Interviewer: The target is a hemerythrin family protein from Rhodospirillales: MTPFRWRDNLSLDVPAVDKDHRHLIDLLNRLRYMALAGDDRQAVGDVLWELVQYTAEHFTREEMLMRLSGYPGYKAHRHIHDNLRQRVADLYTEYRRVPATFDVQEFYQFLADWLLMHILGEDMKIKPYVEKLAEARAA

The starting minibinder is: DKVVELLRQAFVKYFKDDEAIAETFAEAMKSAVEKDPEAAKKAFKELRDDLKYLAYYFKKGGGSSSKFFKKMYKVISSLLKELEKQ

Modelled complex:
């Protein structure tokens, strides 16, 4: 498992969103270390629950910015978020029911790949609209 | 100007330890109100409804995230109350 590292090209220059992405990366790397170390089920479950919660907070913050900035792709972007919310919630529910069958390494790789592609492919599209909103006040 | 000061006071009250949230959202909300007050009110009402639901959802599940959603709900509700006076 390769660790997920922050890189400057992931920045949207939006402090709340960049902080969120860094924190999600940190949570994912905690899960990775637990999978490698063979940590107990309770500790893994706590990190998974934190991921469910923080993902919901993070998507809500992005969706707020999309609405406030008038981003025209809001509905399609929110649909992508809703799908991941549901997938993460379903996986956490499955972990609670049958933890012995839960592949922590597979979940880490899925969400790490998803987050990287989502930041670079979808979140970057929001950046010019947030910048335009800020520039309107500066004039 | 009264809206700007309300936003500053509300974010200090509810998000004093989260400079990133205060920096990002206080300015975004201020700019949105200045650009188009009626569109901003509509967006804030929709955000308030979403935040109320999420606060309730995570409170039921015992999740600490209900605190974030509740704090932002209070900021938005205070702002709407001021905007609706006008």
């Amino acid at each position: 498992m390769t660790p997920f590292r922050w890189r400057d090209n992931l920045s949207l220059d939006v402090p709340a969103v960049d902080k969120d992405h860094r924190h999600l990366i940190d949570l994912l790397n905690r899960l990775r270390y637990m999978a490698l170390a063979g940590d107990d089920r309770q500790a893994v479950g706590d990190v998974l629950w934190e991921l469910v919660q923080y993902t919901a907070e993070h998507f809500t913050r992005e969706e707020m910015l999309m609405r406030l900035s008038g981003y025209p792709g809001y509905k399609a972007h929110r649909h992508i978020h809703d799908n991941l919310r549901q997938r993460v919630a379903d996986l956490y529910t499955e972990y609670r029911r049958v933890p012995a069958t839960f592949d922590v390494q597979e979940f880490y790789q899925f969400l790490a790949d998803w987050l990287l592609m989502h930041i670079l492919g979808e979140d970057m599209k929001i950046k010019p609209y947030v910048e335009k909103l800020a520039e309107a006040r500066a004039a | 100007d009264k809206v700007v000061e309300l936003l500053r006071q509300a974010f200090v009250k509810y998000f004093k330890d989260d400079e990133a949230i205060a920096e990002t959202f206080a300015e975004a909300m201020k700019s949105a109100v200045e650009k188009d007050p009626e569109a901003a009110k509509k967006a804030f009402k929709e955000l308030r409804d979403d935040l109320k639901y999420l606060a309730y959802y995570f409170k039921k599940g015992g999740g600490s995230s209900s605190k974030f959603f509740k704090k932002m709900y209070k900021v938005i509700s205070s702002l709407l109350k001021e905007l609706e006076k006008q």

Designer: All the structures and shifts in binding described here are computed, and none has been checked by measurement.

Interviewer: What does the binder edit p.Leu47Gly do? Leu47, in helix 3, rests against the target's Met64 and Arg67.

Designer: Predicted binding is stronger, making this the current lead. Gly47 only grazes target Arg67, while binder Lys30 and Ser31 now reach target Arg137. Perhaps the binder settles differently, but the contacts don't clearly explain the gain.

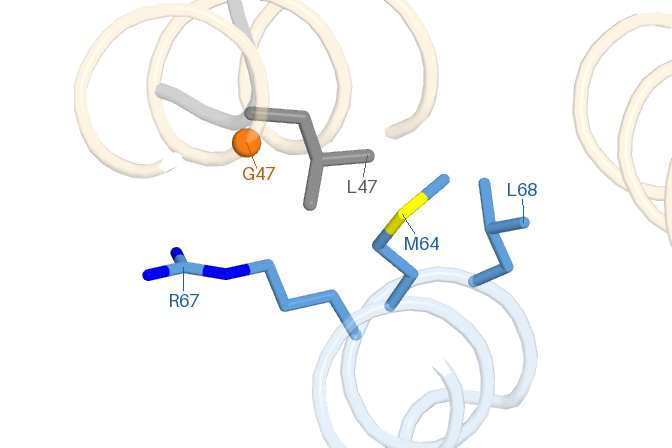
Binder edit p.Leu47Gly beside target Met64, Arg67 and Leu68, with the old side chain gray, the new one orange and target residues blue. Here and below, any dashes link polar atoms that lie close in one sampled model; the description keeps to bonds found in a majority of the models.

Interviewer: And p.Ala20Met + p.Phe69Asn? Ala20 touches target Pro15 and Lys19, and Phe69 lies on target Ala56, Glu57 and Thr60.

Designer: Predicted affinity decreases sharply, and the model cannot place the binder reliably. Methionine may crowd a snug spot, or asparagine may leave the ring's surface uncovered.

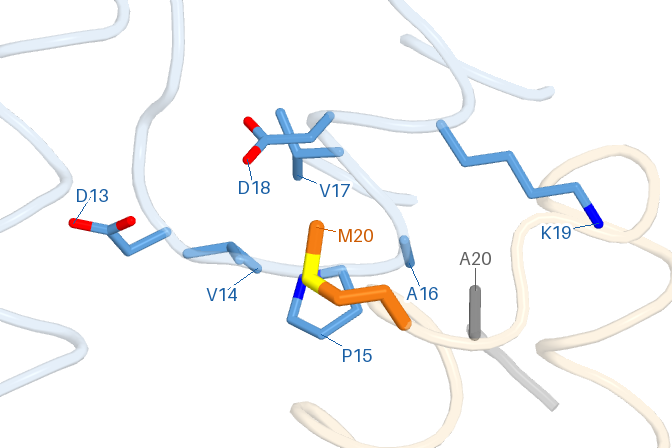
p.Ala20Met, overlaid on the lead's pose, near target Pro15, Ala16 and Lys19.

Interviewer: What about p.Leu51Asn? Leu51 just brushes target Thr60.

Designer: It is predicted to be very harmful. Asn51 brushes the same residue, and binder Ser31 leaves target Arg137. That seems too little to explain it; the leucine may support the binder's own fold.

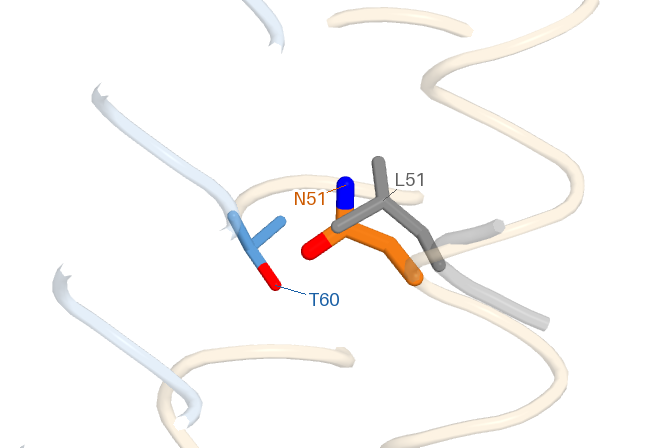
p.Leu51Asn beside target Thr60.

Interviewer: How does p.Lys30Ile + p.Ser31Gly fare? Both helix 2 residues touch target Arg137, and Ser31 also meets target Leu133.

Designer: Predicted affinity increases, so this becomes the current lead. Ile30 lies against Arg137, while Gly31 hardly reaches either target residue. Removing a positive charge beside the arginine plausibly relieves repulsion, though the edits aren't separated here.

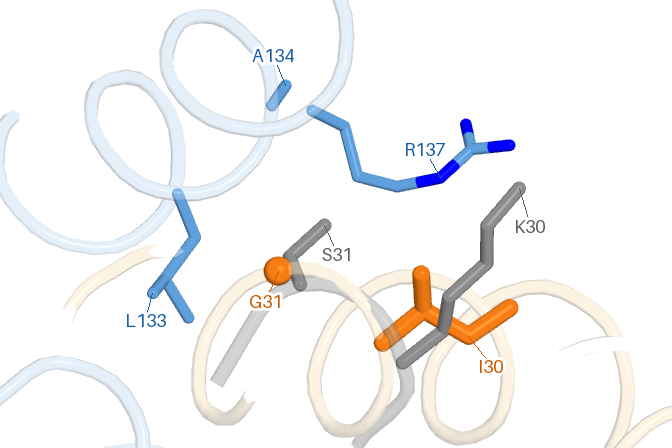
p.Lys30Ile + p.Ser31Gly with target Leu133, Ala134 and Arg137.

Interviewer: Take p.Phe25Val + p.Phe69Tyr. Phe25 covers target Arg61, Met64 and Leu65, and Phe69 covers target Ala56, Glu57 and Thr60.

Designer: The modelled interface deteriorates badly, with no dependable binding geometry. Valine may be too short for that largely greasy patch, or tyrosine's hydroxyl may not fit.

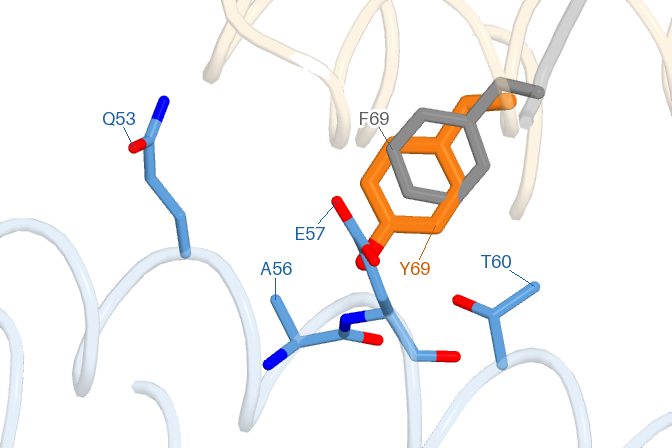
p.Phe69Tyr with target Gln53, Ala56, Glu57 and Thr60.

Interviewer: What happens with p.Ile21Leu + p.Thr24His? Ile21 leans on target Arg61. Thr24 touches target Ala16 and Leu65 and hydrogen-bonds to the Ala16 backbone.

Designer: Predicted binding is much weaker. Leu21 shifts to target Ala16, and His24 to target Val14 and Pro15, without the hydrogen bond. Binder Phe68 also loses target Arg61. Small, branched threonine probably fits where a ring cannot, but the leucine may share the blame.

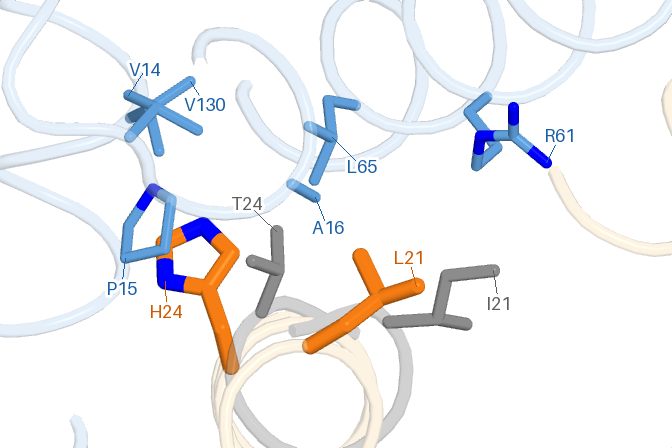
p.Ile21Leu + p.Thr24His with target Val14, Pro15, Ala16, Arg61 and Leu65.

Interviewer: And p.Asp50Tyr + p.Phe58Met? Asp50 forms salt bridges with target Arg67 and Arg78, and Phe58 sits on target Ala56.

Designer: The pair is expected to hurt. Tyr50 hydrogen-bonds to target Arg85, and Met58 contacts target Gln53. A neutral hydrogen bond may be a poor trade for charge pairing, and methionine lacks the ring's broad face.

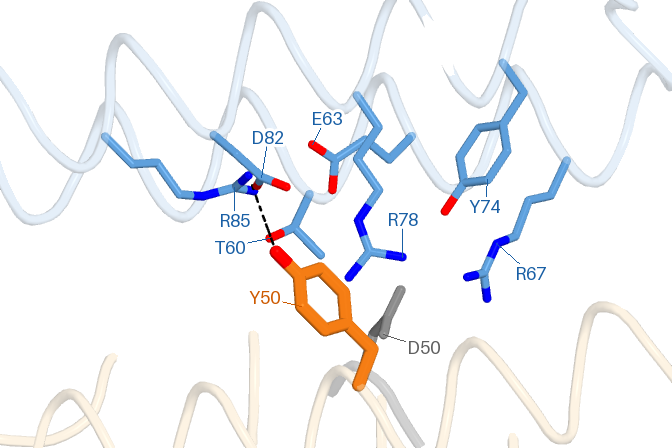
p.Asp50Tyr among target Arg67, Arg78 and Arg85.

Interviewer: What of p.Met29Phe + p.Ala32Val? Met29 skims target Met64 and Leu68, and Ala32 sits against that leucine.

Designer: Predicted affinity decreases steeply, and the binder's position becomes uncertain. Both edits add bulk, which this part of helix 2 may have no room for.

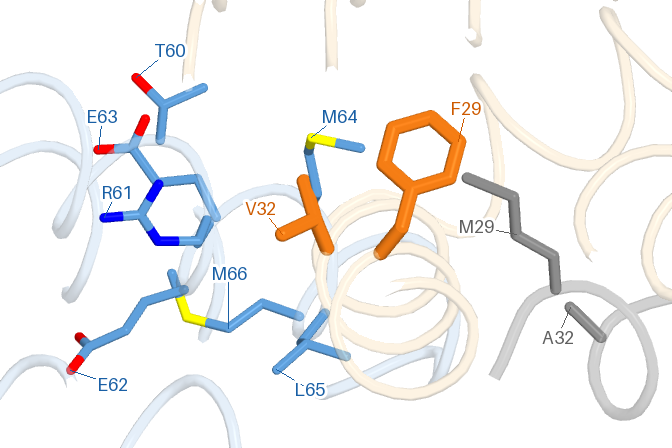
p.Met29Phe + p.Ala32Val, overlaid on the lead's pose, near target Arg61, Met64 and Leu65.

Interviewer: Consider p.Lys35Ala + p.Phe68Arg. Lys35 is only loosely near target Ser69, Leu133 and Ala136, while Phe68 lies on target Glu57 and Arg61.

Designer: Together they are predicted to be very harmful, and no trustworthy complex emerges. Putting a positive charge beside target Arg61 in place of a ring is a plausible cause, although losing the lysine could contribute.

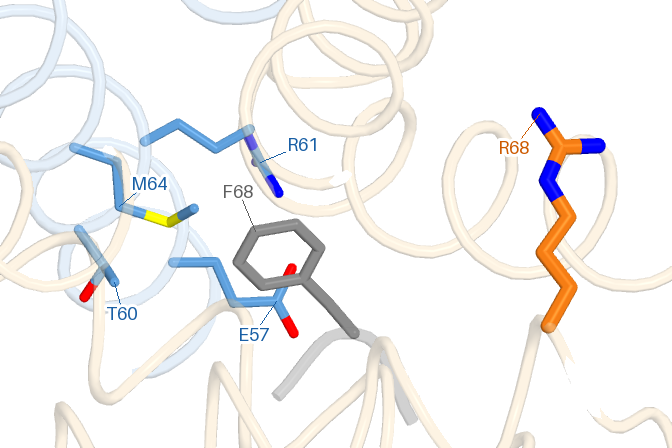
p.Phe68Arg, overlaid on the lead's pose, with target Glu57, Thr60, Arg61 and Met64.

Interviewer: How about p.Asp18Glu + p.Ala28Leu? Asp18, in a loop, pairs with target Lys19. Ala28 scarcely reaches target Leu65, Leu68 and Leu133.

Designer: Predicted binding is far weaker. Glu18 finds no lasting partner. Leu28 does meet target Leu65 and Leu68, but binder Thr24 and Phe25 come away from Leu65. The larger side chain may prop the helix off the surface, on top of the lost salt bridge.

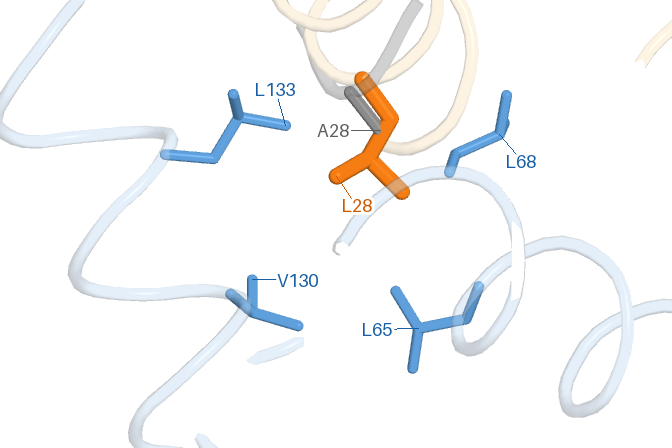
p.Ala28Leu with target Leu65, Leu68, Val130 and Leu133.

Interviewer: What does p.Ala43Leu + p.Gly47Leu do? Ala43 contacts target Arg67, which Gly47 only grazes.

Designer: The modelled interface improves, and both edits enter the current lead. Leu43 covers target Arg67 and Leu68, and Leu47 covers target Met64 and Arg67. Binder Phe25 and Ala28 gain target Leu68, and binder Glu46 pairs with Arg67. The leucines probably extend the hydrophobic patch. Since removing Leu47 was favored earlier, its value seems to depend on its surroundings.

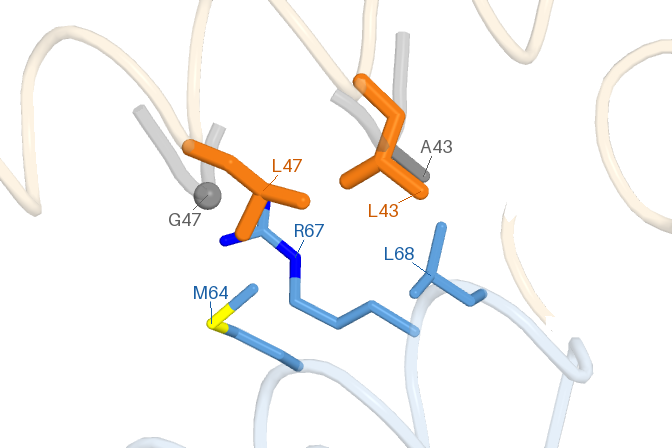
p.Ala43Leu + p.Gly47Leu with target Met64, Arg67 and Leu68.

Interviewer: And p.Gly31Ser + p.Leu47Met? Gly31 is marginally near target Leu133 and Arg137, and Leu47 rests on target Met64 and Arg67.

Designer: These are predicted to be harmless, with no real gain, so the current lead stays. Ser31 touches target Arg137, and Met47 keeps leucine's partners while adding target Leu68. Both swaps are modest, which likely explains the tolerance.

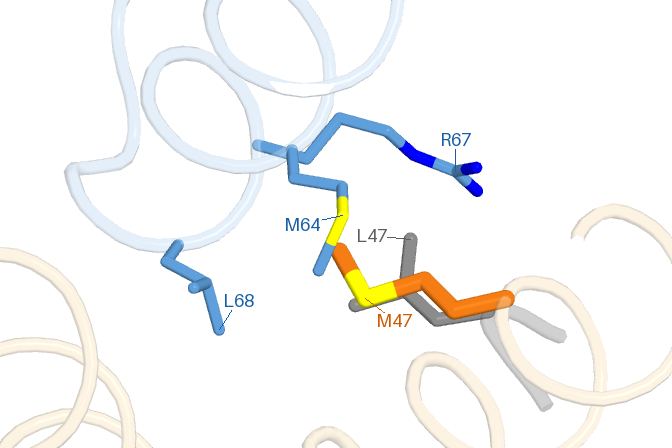
p.Leu47Met with target Met64, Arg67 and Leu68.

Interviewer: What about p.Asp18Gln + p.Ser65His? Asp18 has its salt bridge to target Lys19, and Ser65 touches target Gln53.

Designer: Predicted affinity is essentially unchanged, and neither edit is kept. Gln18 has no stable contact and His65 hardly meets Gln53. However, the backbones of binder Ser64 and Ser66 now hydrogen-bond to target Trp49 and Gln53, respectively. Either those compensate or the salt bridge matters little.

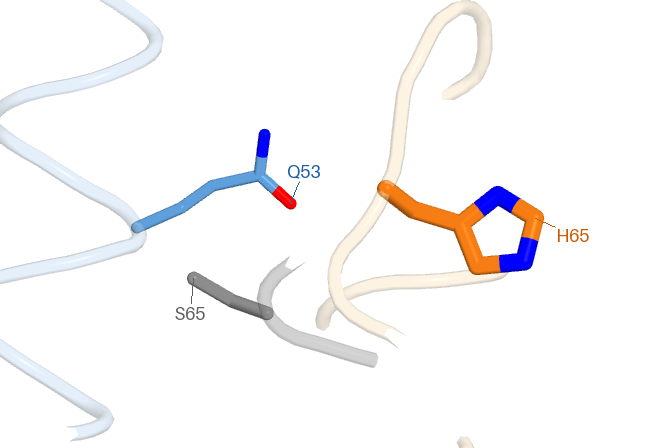
p.Ser65His beside target Gln53, with the earlier binder overlaid on the new pose.

Interviewer: Take p.Leu47Ala + p.Phe69Leu. Leu47 contacts target Met64 and Arg67, and Phe69 contacts target Glu57 and Thr60.

Designer: That is expected to hurt a great deal. Ala47 just skims Met64, Leu69 keeps only Thr60, and binder Leu43 loses target Leu68. Every mutant replacing Phe69 has fared badly, hinting that its ring matters, but each carried another edit.

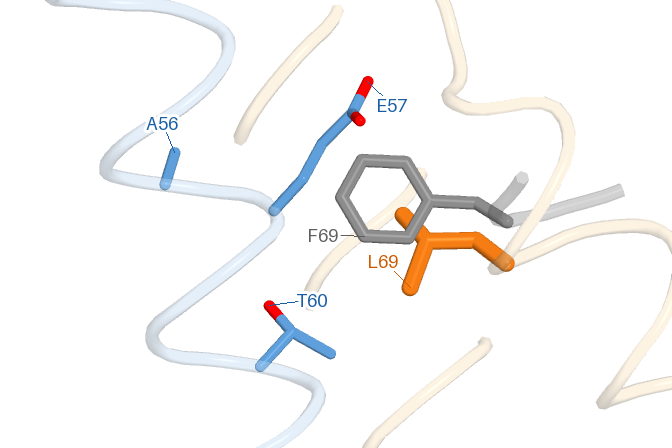
p.Phe69Leu with target Ala56, Glu57 and Thr60.

Interviewer: How does p.Ala28Lys + p.Glu46Lys fare? Ala28 nestles against target Leu68, and Glu46 pairs with target Arg67.

Designer: Predicted binding is drastically weaker, with no convincing placement of the binder. Lys46 would presumably repel the arginine, and Lys28 would push a long, charged side chain into a hydrophobic spot. Either could suffice.

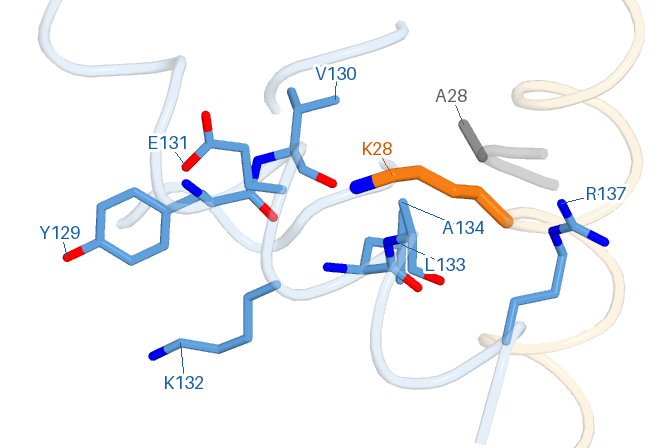
p.Ala28Lys, overlaid on the lead's pose, near target Val130, Leu133 and Arg137.

Interviewer: What happens with p.Asp50Glu + p.Phe58Trp? Asp50 pairs with target Arg67, and Phe58 touches target Ala56.

Designer: The combination is predicted to be helpful and becomes the current lead. Glu50 keeps the salt bridge, while Trp58 spreads over target Trp49, Val52, Gln53 and Ala56. The larger ring probably buries more surface, though its effect isn't separated from the glutamate's.

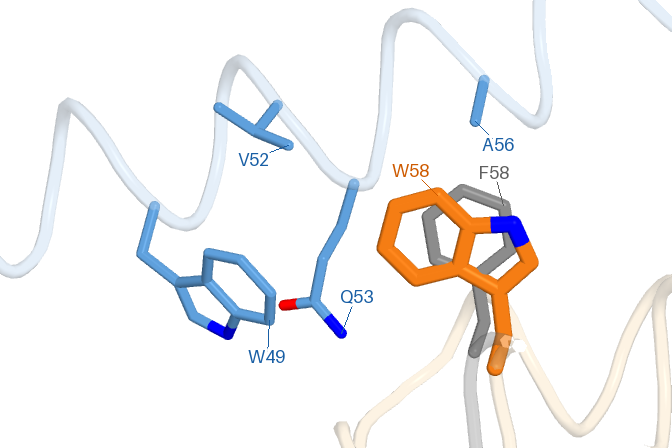
p.Phe58Trp with target Trp49, Val52, Gln53 and Ala56.

Interviewer: And p.Leu47Tyr? Leu47 now rests on target Met64.

Designer: Predicted affinity decreases greatly. Tyr47 contacts target Met64, Arg67 and Leu68 and hydrogen-bonds to the backbones of Met64 and Leu68. Yet binder Thr24 loses target Leu65, and binder Trp58 loses target Trp49. The rigid ring may tilt the binder, gaining locally at a cost elsewhere.

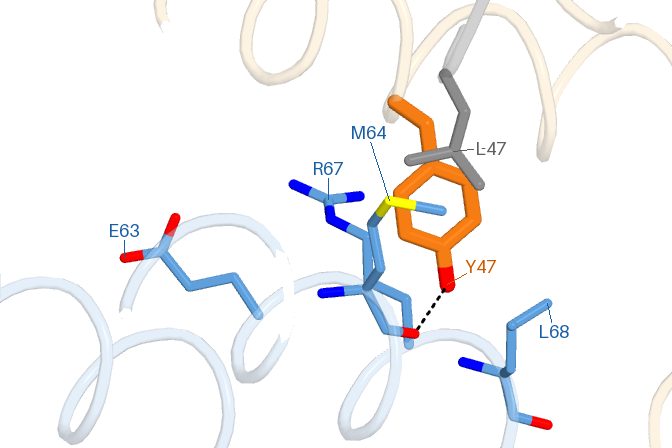
p.Leu47Tyr with target Glu63, Met64, Arg67 and Leu68.

Interviewer: Which design is best overall?

Designer: The one carrying p.Lys30Ile + p.Ser31Gly + p.Ala43Leu + p.Asp50Glu + p.Phe58Trp, with position 47 back at leucine. Its predicted binding is much stronger than the starting design's, and its interface is modelled with confidence.

Its sequence is: DKVVELLRQAFVKYFKDDEAIAETFAEAMIGAVEKDPEAAKKLFKELRDELKYLAYYWKKGGGSSSKFFKKMYKVISSLLKELEKQ

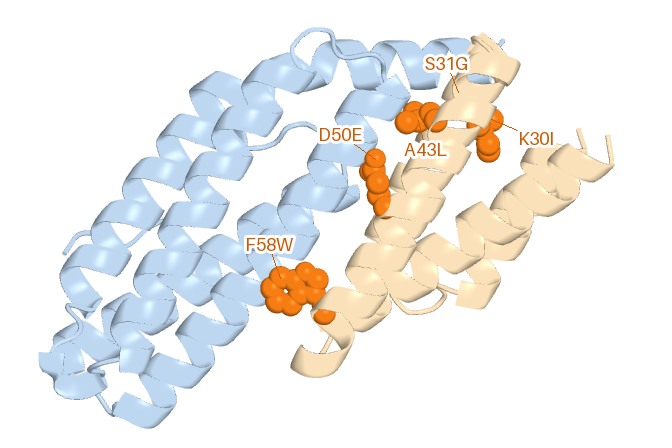
The final complex, with the target pale blue, the binder pale orange and side chains that differ from the start as orange spheres.

Interviewer: What does this target want from a binder?

Designer: The predictions favor hydrophobic cover for target Met64, Leu65 and Leu68, supplied by binder Phe25, Leu43, Phe44, Leu47 and Met72. They favor aromatic rings along the same target helix: binder Trp58 over the stretch from Trp49 to Ala56, Phe69 on Glu57 and Thr60, and Phe68 on Arg61. Binder Thr24 adds a hydrogen bond to the target's Ala16 backbone.

Around that core, they favor acids at binder positions 46 and 50 facing target Arg67, and binder Glu27 with an uncharged residue at 30 facing target Arg137. Binder positions 18, 31 and 65 look more forgiving.

They disfavor positive charges near those arginines, bulk at binder positions 20, 24, 28 and 32, tyrosine at 47 and asparagine at 51. Only the last two rest on single edits; the others are inferred from pairs. Above all, a side chain that adds contacts can still weaken predicted binding when its neighbors lose theirs.